# A helical minibinder against a Methanolobus sulfur transfer protein

The surface covered by this binder was a patch of largely hydrophobic strands, bordered by loops and a short polar stretch of helix. It belonged to a Methanolobus sulfur transfer protein involved in thiamine biosynthesis. All structures and effects on binding described here were a prediction model's plausible estimates, not measurements.

Target sequence: MTITLDIELINSDLSNKKLTVPVDTTYENVLDILGINQETVLLLKDKKAVPIDGIAVPGNLTIMCIASQG

Starting binder, 94 residues: SKRVQRFIRQFEAVKRNIQALLKEIAELMSPEQARILAKQVRRALNIRDRAFTEMVANTKVSLAEQEAKLEQYVNEAQLLLDSGKQILADYLNQ

Predicted starting complex, target first:
């Protein structure tokens, strides 16, 4: 069973992205799949910070980039 | 060099402002939201503080490269500060 995340990247050259992941995938795992270091971003859902080790919830995820990805 | 010393002072000033932001987060947000945001901000700051410190001590790169990297880390710390302030402002406007 899977969920879909609609990923908006802010302050980044990377394009917005749609990602499908298994249920119980963490935000940390999502960042790993995207090749993004968690120390280079702040993660938001509905304008609130989300825990990196939290289970991802379907829908929009905002990745606010505070450093270059590479 | 005068530029390296200027970047050192700038980075220290941004660090102090991030510490002040962390205090505001702890005072003004719910305990759960404060914990979540502060963890992200502290992690991002700590990595940059280490990178900045190591670059200041680096004797293997040119002065020009050293100065460019130090400036980059100052700018990244400033963006972290500005981003954290925006998140707090949005929280308070809910």
């Amino acid at each position: 069973m899977t969920i879909t995340l609609d990923i908006e990247l802010i302050n980044s050259d990377l394009s917005n992205k749609k990602l499908t992941v298994p249920v119980d995938t963490t935000y940390e795992n999502v960042l790993d799949i995207l090749g993004i270091n968690q120390e280079t971003v702040l993660l938001l859902k509905d304008k609130k910070a989300v825990p990196i080790d939290g289970i991802a919830v379907p829908g929009n995820l905002t990745i606010m980039c505070i450093a270059s990805q590479g | 060099s005068k530029r390296v010393q200027r970047f050192i002072r700038q980075f220290e000033a941004v660090k102090r402002n991030i510490q002040a932001l962390l205090k505001e987060i702890a005072e003004l947000m719910s305990p759960e939201q404060a914990r979540i945001l502060a963890k992200q901000v502290r992690r991002a700051l700590n990595i940059r503080d280490r990178a900045f410190t190591e670059m200041v001590a680096n004797t293997k790169v040119s002065l020009a490269e050293q100065e460019a990297k130090l400036e980059q880390y100052v700018n990244e710390a400033q963006l972290l500060l500005d981003s954290g302030k925006q998140i707090l402002a949005d929280y308070l406007n809910q």

The binder faced the target with its second and third helices. From helix 2, Q33, I36 and L37 lay along the target loop from K48 to P51, Q40 hydrogen bonded to the target backbone, and R43, I47 and R48 gathered around target E39. From helix 3, E76, L79, L80, S83 and I87 covered target L42, L44, M64, I66 and A67.

Each step made one mutation in the template, meaning the best design up to that point.

## Helix 2 and the target's polar groups

In step 1, A to R at position 51 greatly improved predicted binding relative to the starting design. The alanine, on helix 2, had made no lasting contact, whereas the arginine reached target E39 and formed a salt bridge. Bringing a long, positive side chain near this acidic residue probably supplied the gain in this setting. R51 was carried forward in the new template.

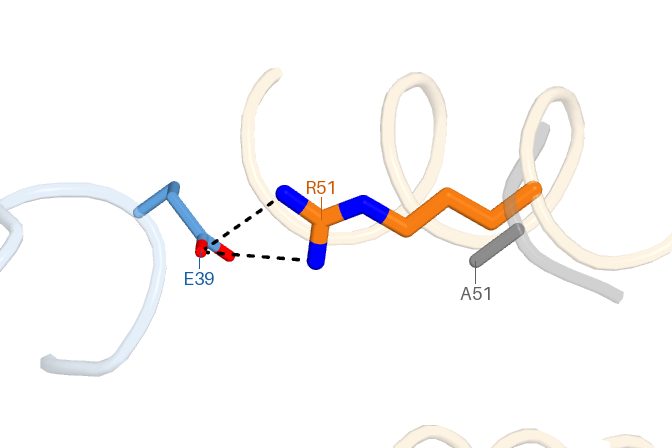
A to R at position 51 beside target E39, with the old side chain in gray, the new one in orange and the target in blue. The close-ups each come from a single predicted structure, whose polar contacts are dashed; only those that persist from model to model count as bonds in the text.

Step 2 changed Q to N at position 40, which, according to the model, severely impaired recognition of the target. The glutamine had hydrogen bonded to the backbone of target L43 and V50 and rested against I52. Asparagine kept only the bond to V50. It carries the same amide on a side chain one carbon shorter, so it probably could not span the site. Q40 stayed.

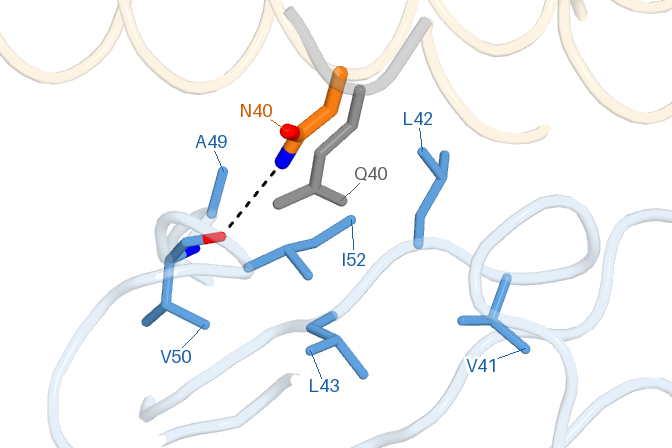
Q to N at position 40, with target L43, V50 and I52 among the residues shown.

The mutation in step 3, I to Y at position 47, left predicted affinity about the same. The tyrosine lay against target E39, as the isoleucine had, and extended to T40. Binder Q40 and R43 gained packing, but R48 and R51 lost their polar links to target E39. These changes may have offset one another, and the mutation was not kept.

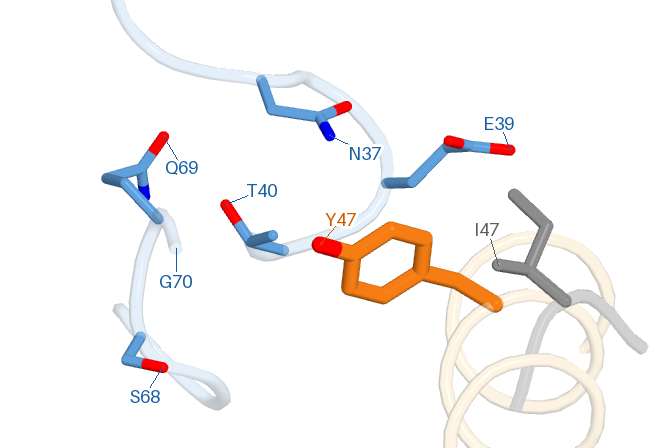
I to Y at position 47, with target residues including E39 and T40.

In step 4, V to W at position 41 was computed to be highly unfavorable for binding. The binder's valine had only grazed target L42, yet with tryptophan the model could not place the binder reliably. A bulky indole presumably did not fit at this point on helix 2, so light contact need not imply spare room. The valine was retained.

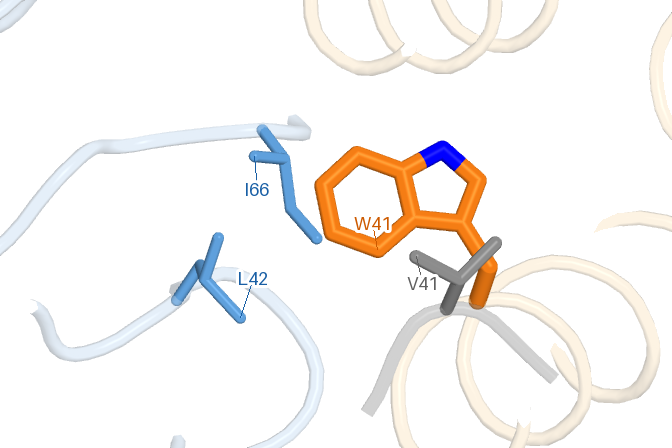
V to W at binder position 41, near target L42 and I66.

## Helix 3 and the rim of the interface

With Q to T at position 94, the step 5 binder likely ranked alongside the template. The glutamine, at the end of the chain beyond helix 3, had brushed target K47, and the threonine found no regular partner. Elsewhere, binder Q40 gained contact with target L42, while binder R43 lost its hydrogen bond to target Q38. The terminus appeared to contribute little and was left as it was.

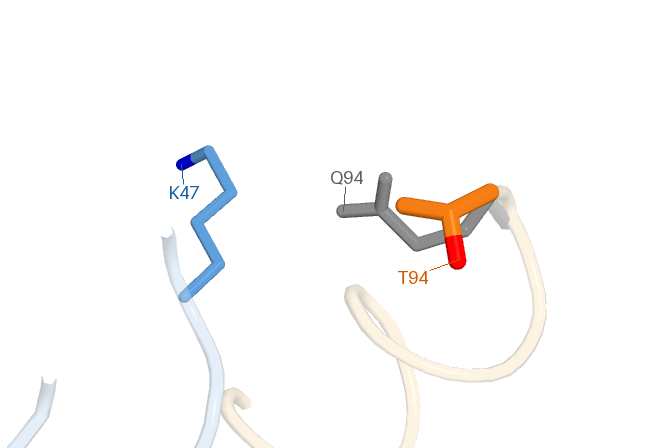
Q to T at position 94, shown with target K47.

Step 6, G to W at position 84, sent predicted affinity sharply down. The glycine on helix 3 had been just within reach of target L42, and the tryptophan variant gave no dependable bound arrangement. Having no side chain, glycine can let a helix lie close to its neighbors, and the large ring probably prevented that approach. G84 remained.

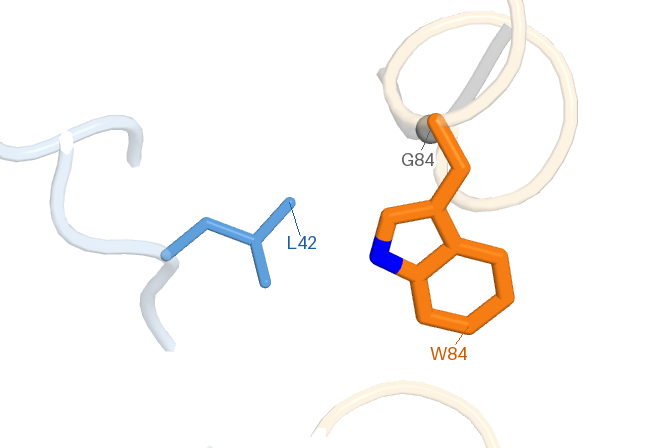
G to W at position 84, shown with target L42.

In step 7, K to R at position 39 left predicted binding essentially unchanged. The lysine on helix 2 had made only marginal contact with target D53, whereas the arginine formed a salt bridge with it. Ion pairs at the edge of an interface compete with water, which may be why this one brought no clear benefit. The template kept its lysine.

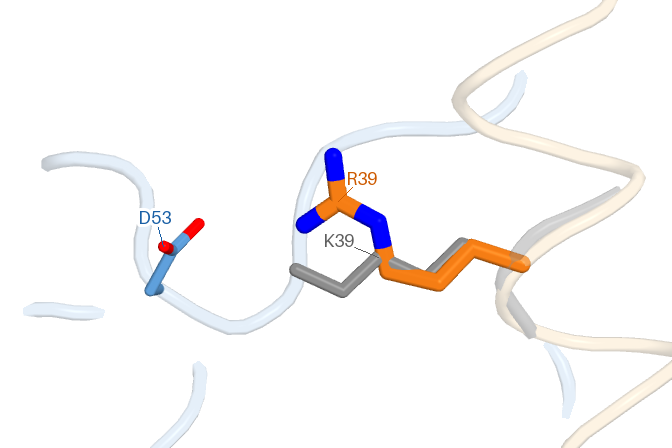
K to R at position 39, shown with target D53.

Step 8 changed D to W at position 90 and, by the model's estimate, probably left recognition intact. The aspartate on helix 3 had rested against target K47, and the tryptophan spread over L44 and M64 as well. There seemed to be room for a large ring here, but the added hydrophobic contact gave no evident advantage, and it was not adopted.

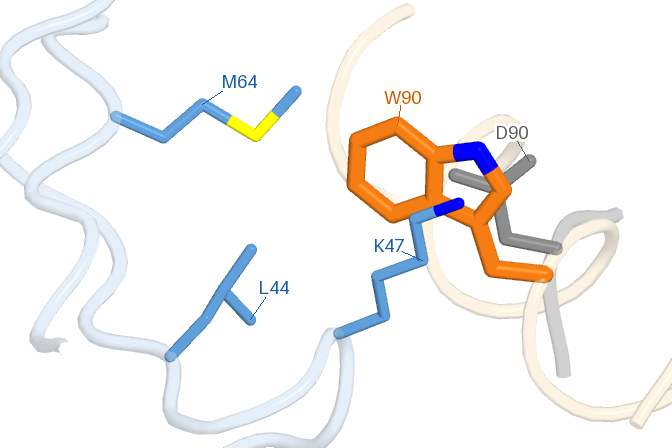
D to W at position 90, with target L44, K47 and M64.

## Helix 2 near target E39, and the outlying helix 1

The step 9 mutation, R to Y at position 48, badly compromised predicted affinity. The arginine had held target E39 through a salt bridge and a backbone hydrogen bond while leaning on I66. The tyrosine instead bonded to the backbone of target I66 and touched A67.

Binder E76 gained hydrogen bonds to target S68, but binder Q40 lost its bonds to target L43 and V50, and binder R51 lost its salt bridge. The penalty may therefore have come from a wider shift of the interface. R48 was kept.

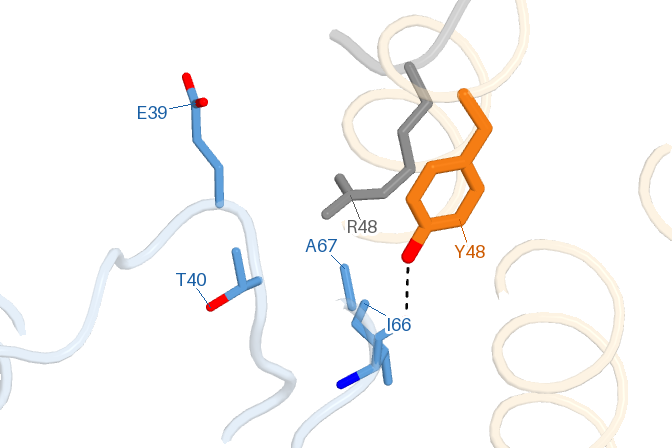
R to Y at position 48, with target E39, T40, I66 and A67.

In step 10, R to E at position 6 was predicted to be neutral for binding. Neither residue engaged the target from this site on helix 1, and the only other difference was new contact between binder Q40 and target L42. The charge reversal was probably too remote to matter, and it was not carried forward.

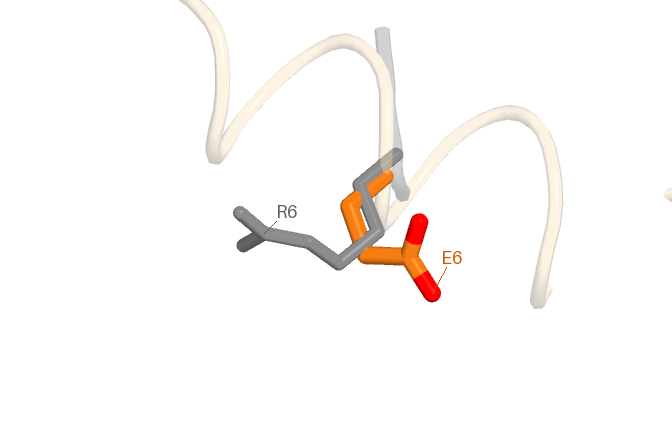
R to E at position 6, with no target residue near enough to be shown.

## The hydrophobic patch and the neighboring target helix

With L to W at position 80, the step 11 binder likely ranked far below the template. The leucine on helix 3 had nestled against target L42 and I66, while the tryptophan variant could not be positioned with confidence. Both side chains are hydrophobic, so size and shape were the likely difficulty. The leucine stayed.

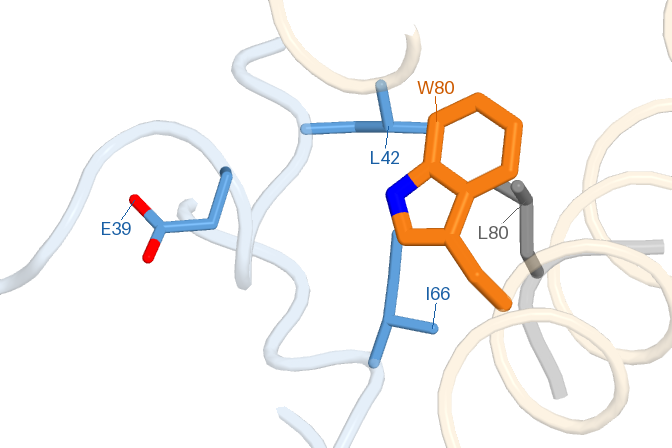
L to W at position 80, with target E39, L42 and I66.

Step 12, L to P at position 80, also brought a steep fall in expected affinity. Where leucine had covered target L42 and I66, proline yielded no trustworthy complex. Proline has less reach and lacks the backbone amide hydrogen that a helix needs. Together, these variants suggested a need for a moderately sized side chain on a regular helix, and L80 was again retained.

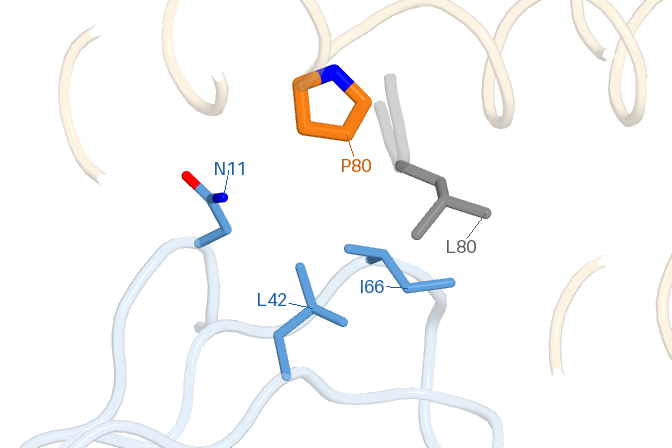
L to P at position 80, with the variant overlaid on the template's pose beside target N11, L42 and I66.

In step 13, R to Y at position 43 made little difference to predicted binding. The arginine on helix 2 had touched target Q38 and hydrogen bonded to it. The tyrosine gave up that bond but lay across both Q38 and E39. Its broad ring may have compensated for the lost polar contact, and the template was unchanged.

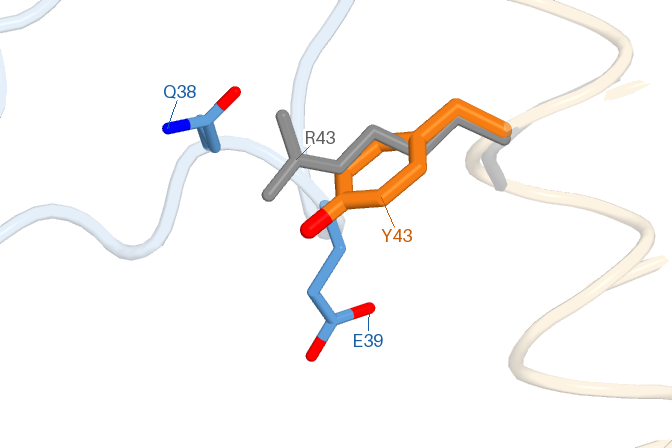
R to Y at position 43, with target Q38 and E39.

Step 14 changed L to P at position 79, which the model suggested greatly impaired recognition. The leucine had rested on target I66, and with proline no convincing binding mode emerged. As at the adjacent position, proline probably distorted helix 3 while also removing a hydrophobic contact, although this step could not separate those effects. It was discarded.

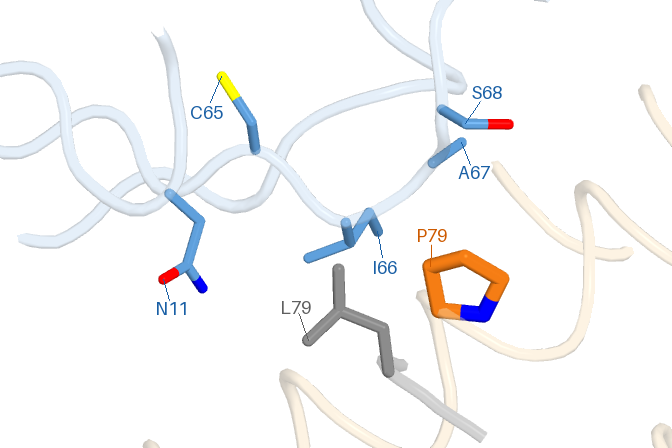
L to P at position 79, with target N11 and the stretch from C65 to S68.

The step 15 mutation, A to V at position 44, boosted predicted affinity. The alanine on helix 2 had scarcely reached target E39 and I66, whereas the valine settled against both, probably filling a small gap with its added methyl groups.

Binder Q40 also gained packing with target L42 and L43, as did binder R43 with target E39. The ranking rose even though target E39 lost its backbone hydrogen bond from binder R48 and its salt bridge with binder R51, and binder I87 lost touch with target L42. V44 joined R51 in the template.

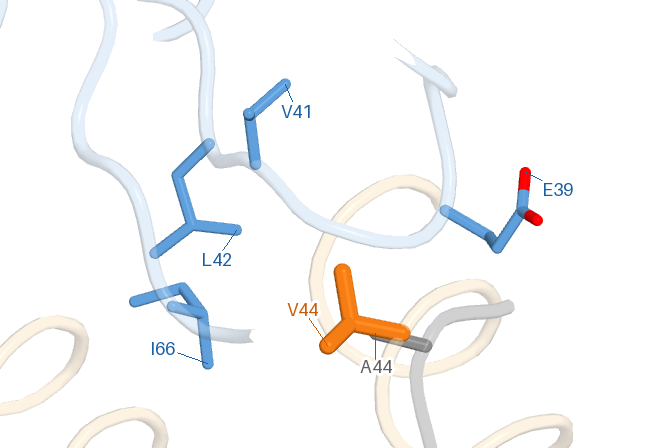
A to V at position 44, with target E39, V41, L42 and I66.

In step 16, L to F at position 79 was neutral for modelled binding relative to the new template. Both side chains met target N11 and I66. Binder L80 gained contact with target I66, while binder V44 and I87 drew away from target E39 and M64, respectively. The position thus seemed to accept another hydrophobic residue compatible with a helix, but the leucine was kept.

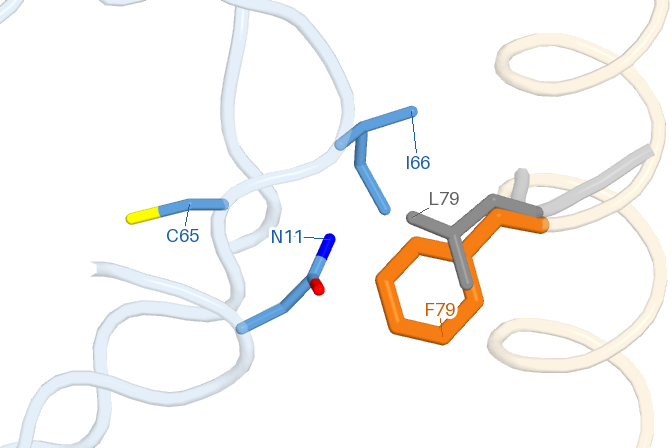
L to F at position 79, with target N11, C65 and I66.

## The target's K47 loop and C-terminal tail

With D to Q at position 90, the step 17 binder likely ranked level with the template. In this template the aspartate formed a salt bridge with target K47, which the glutamine only skimmed. Hydrogen bonds from binder R51 and E76 to the target's tail also disappeared. As with the earlier tryptophan, the result suggested that the charge at position 90 was dispensable. D90 stayed.

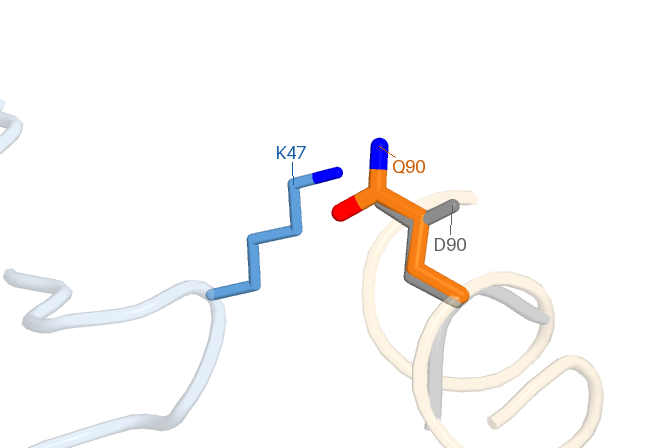
D to Q at position 90, shown with target K47.

Step 18, I to Y at position 87, drove computed affinity far down. The isoleucine on helix 3 had covered target L44 and M64. The tyrosine kept L44 but reached toward target K48 and A49, hydrogen bonding to the backbone of the latter. Meanwhile, binder Q40, S83 and D90 lost packing with target L42, M64 and K47, respectively. The longer side chain probably disturbed the fit of its neighbors, and it was rejected.

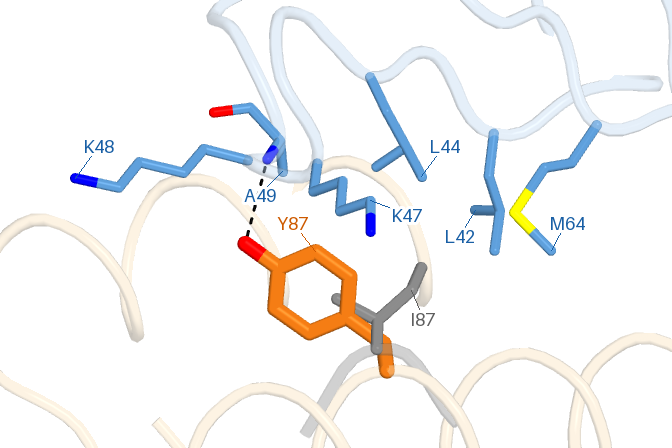
I to Y at position 87, with target residues including L44, K48, A49 and M64.

In step 19, R to H at position 51 left predicted binding about where it was. By then the arginine was bonded to the backbone of target G70 instead of pairing with E39. The histidine made no persistent contact, and binder E76 lost its bond to target S68. The contacts did not fully explain why arginine had earlier so outranked alanine yet was now replaceable, though it may have mattered less once V44 was present. R51 was retained.

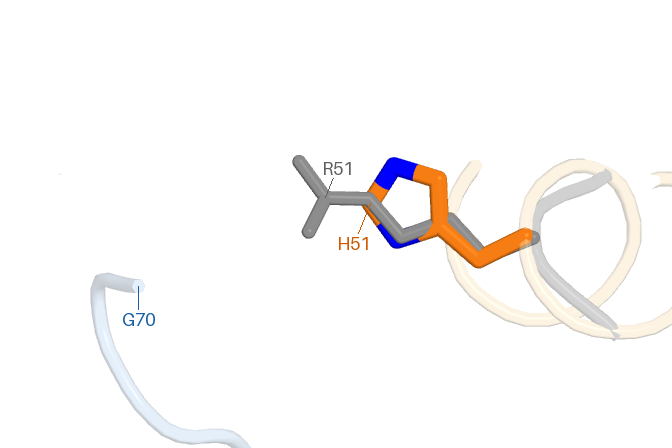
R to H at position 51, shown with target G70.

## The interface as a whole

The best design was that of step 15, combining A to R at position 51 with A to V at position 44. It was predicted to bind far better than the starting design, and its interface was modelled with confidence.

Final sequence: SKRVQRFIRQFEAVKRNIQALLKEIAELMSPEQARILAKQVRRVLNIRDRRFTEMVANTKVSLAEQEAKLEQYVNEAQLLLDSGKQILADYLNQ

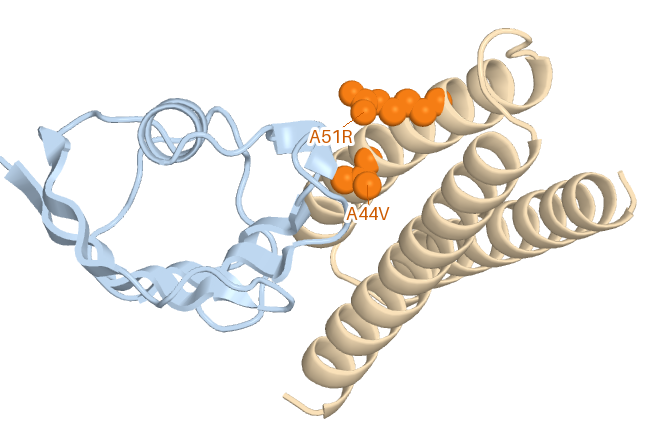
The whole final complex, with the target in pale blue, the binder in pale orange and the changed side chains, V44 and R51, as orange spheres.

The predictions favored a closely fitted hydrophobic face over target L42, L44, M64 and I66. On the binder, this meant valine at position 44, leucine at 80, isoleucine at 87, and leucine or phenylalanine at 79, with valine at 41 and glycine at 84 where space appeared tight.

Among polar residues, they favored glutamine at binder position 40, long enough to reach the backbone of target L43 and V50, and arginine at 48. At position 51, arginine was much preferred to alanine, although histidine served about as well alongside V44. Binder Q33, I36 and L37 covered the loop around target A49 but were never varied. Positions 6, 39, 43, 47, 90 and 94 tolerated the mutations tried, with no clear reward for extra contacts.

The predictions argued against tryptophan at binder positions 41, 80 and 84, tyrosine at 48 and 87, a shorter amide at 40, and proline at 79 or 80. Overall, they favored intact helices bearing side chains matched to the space available.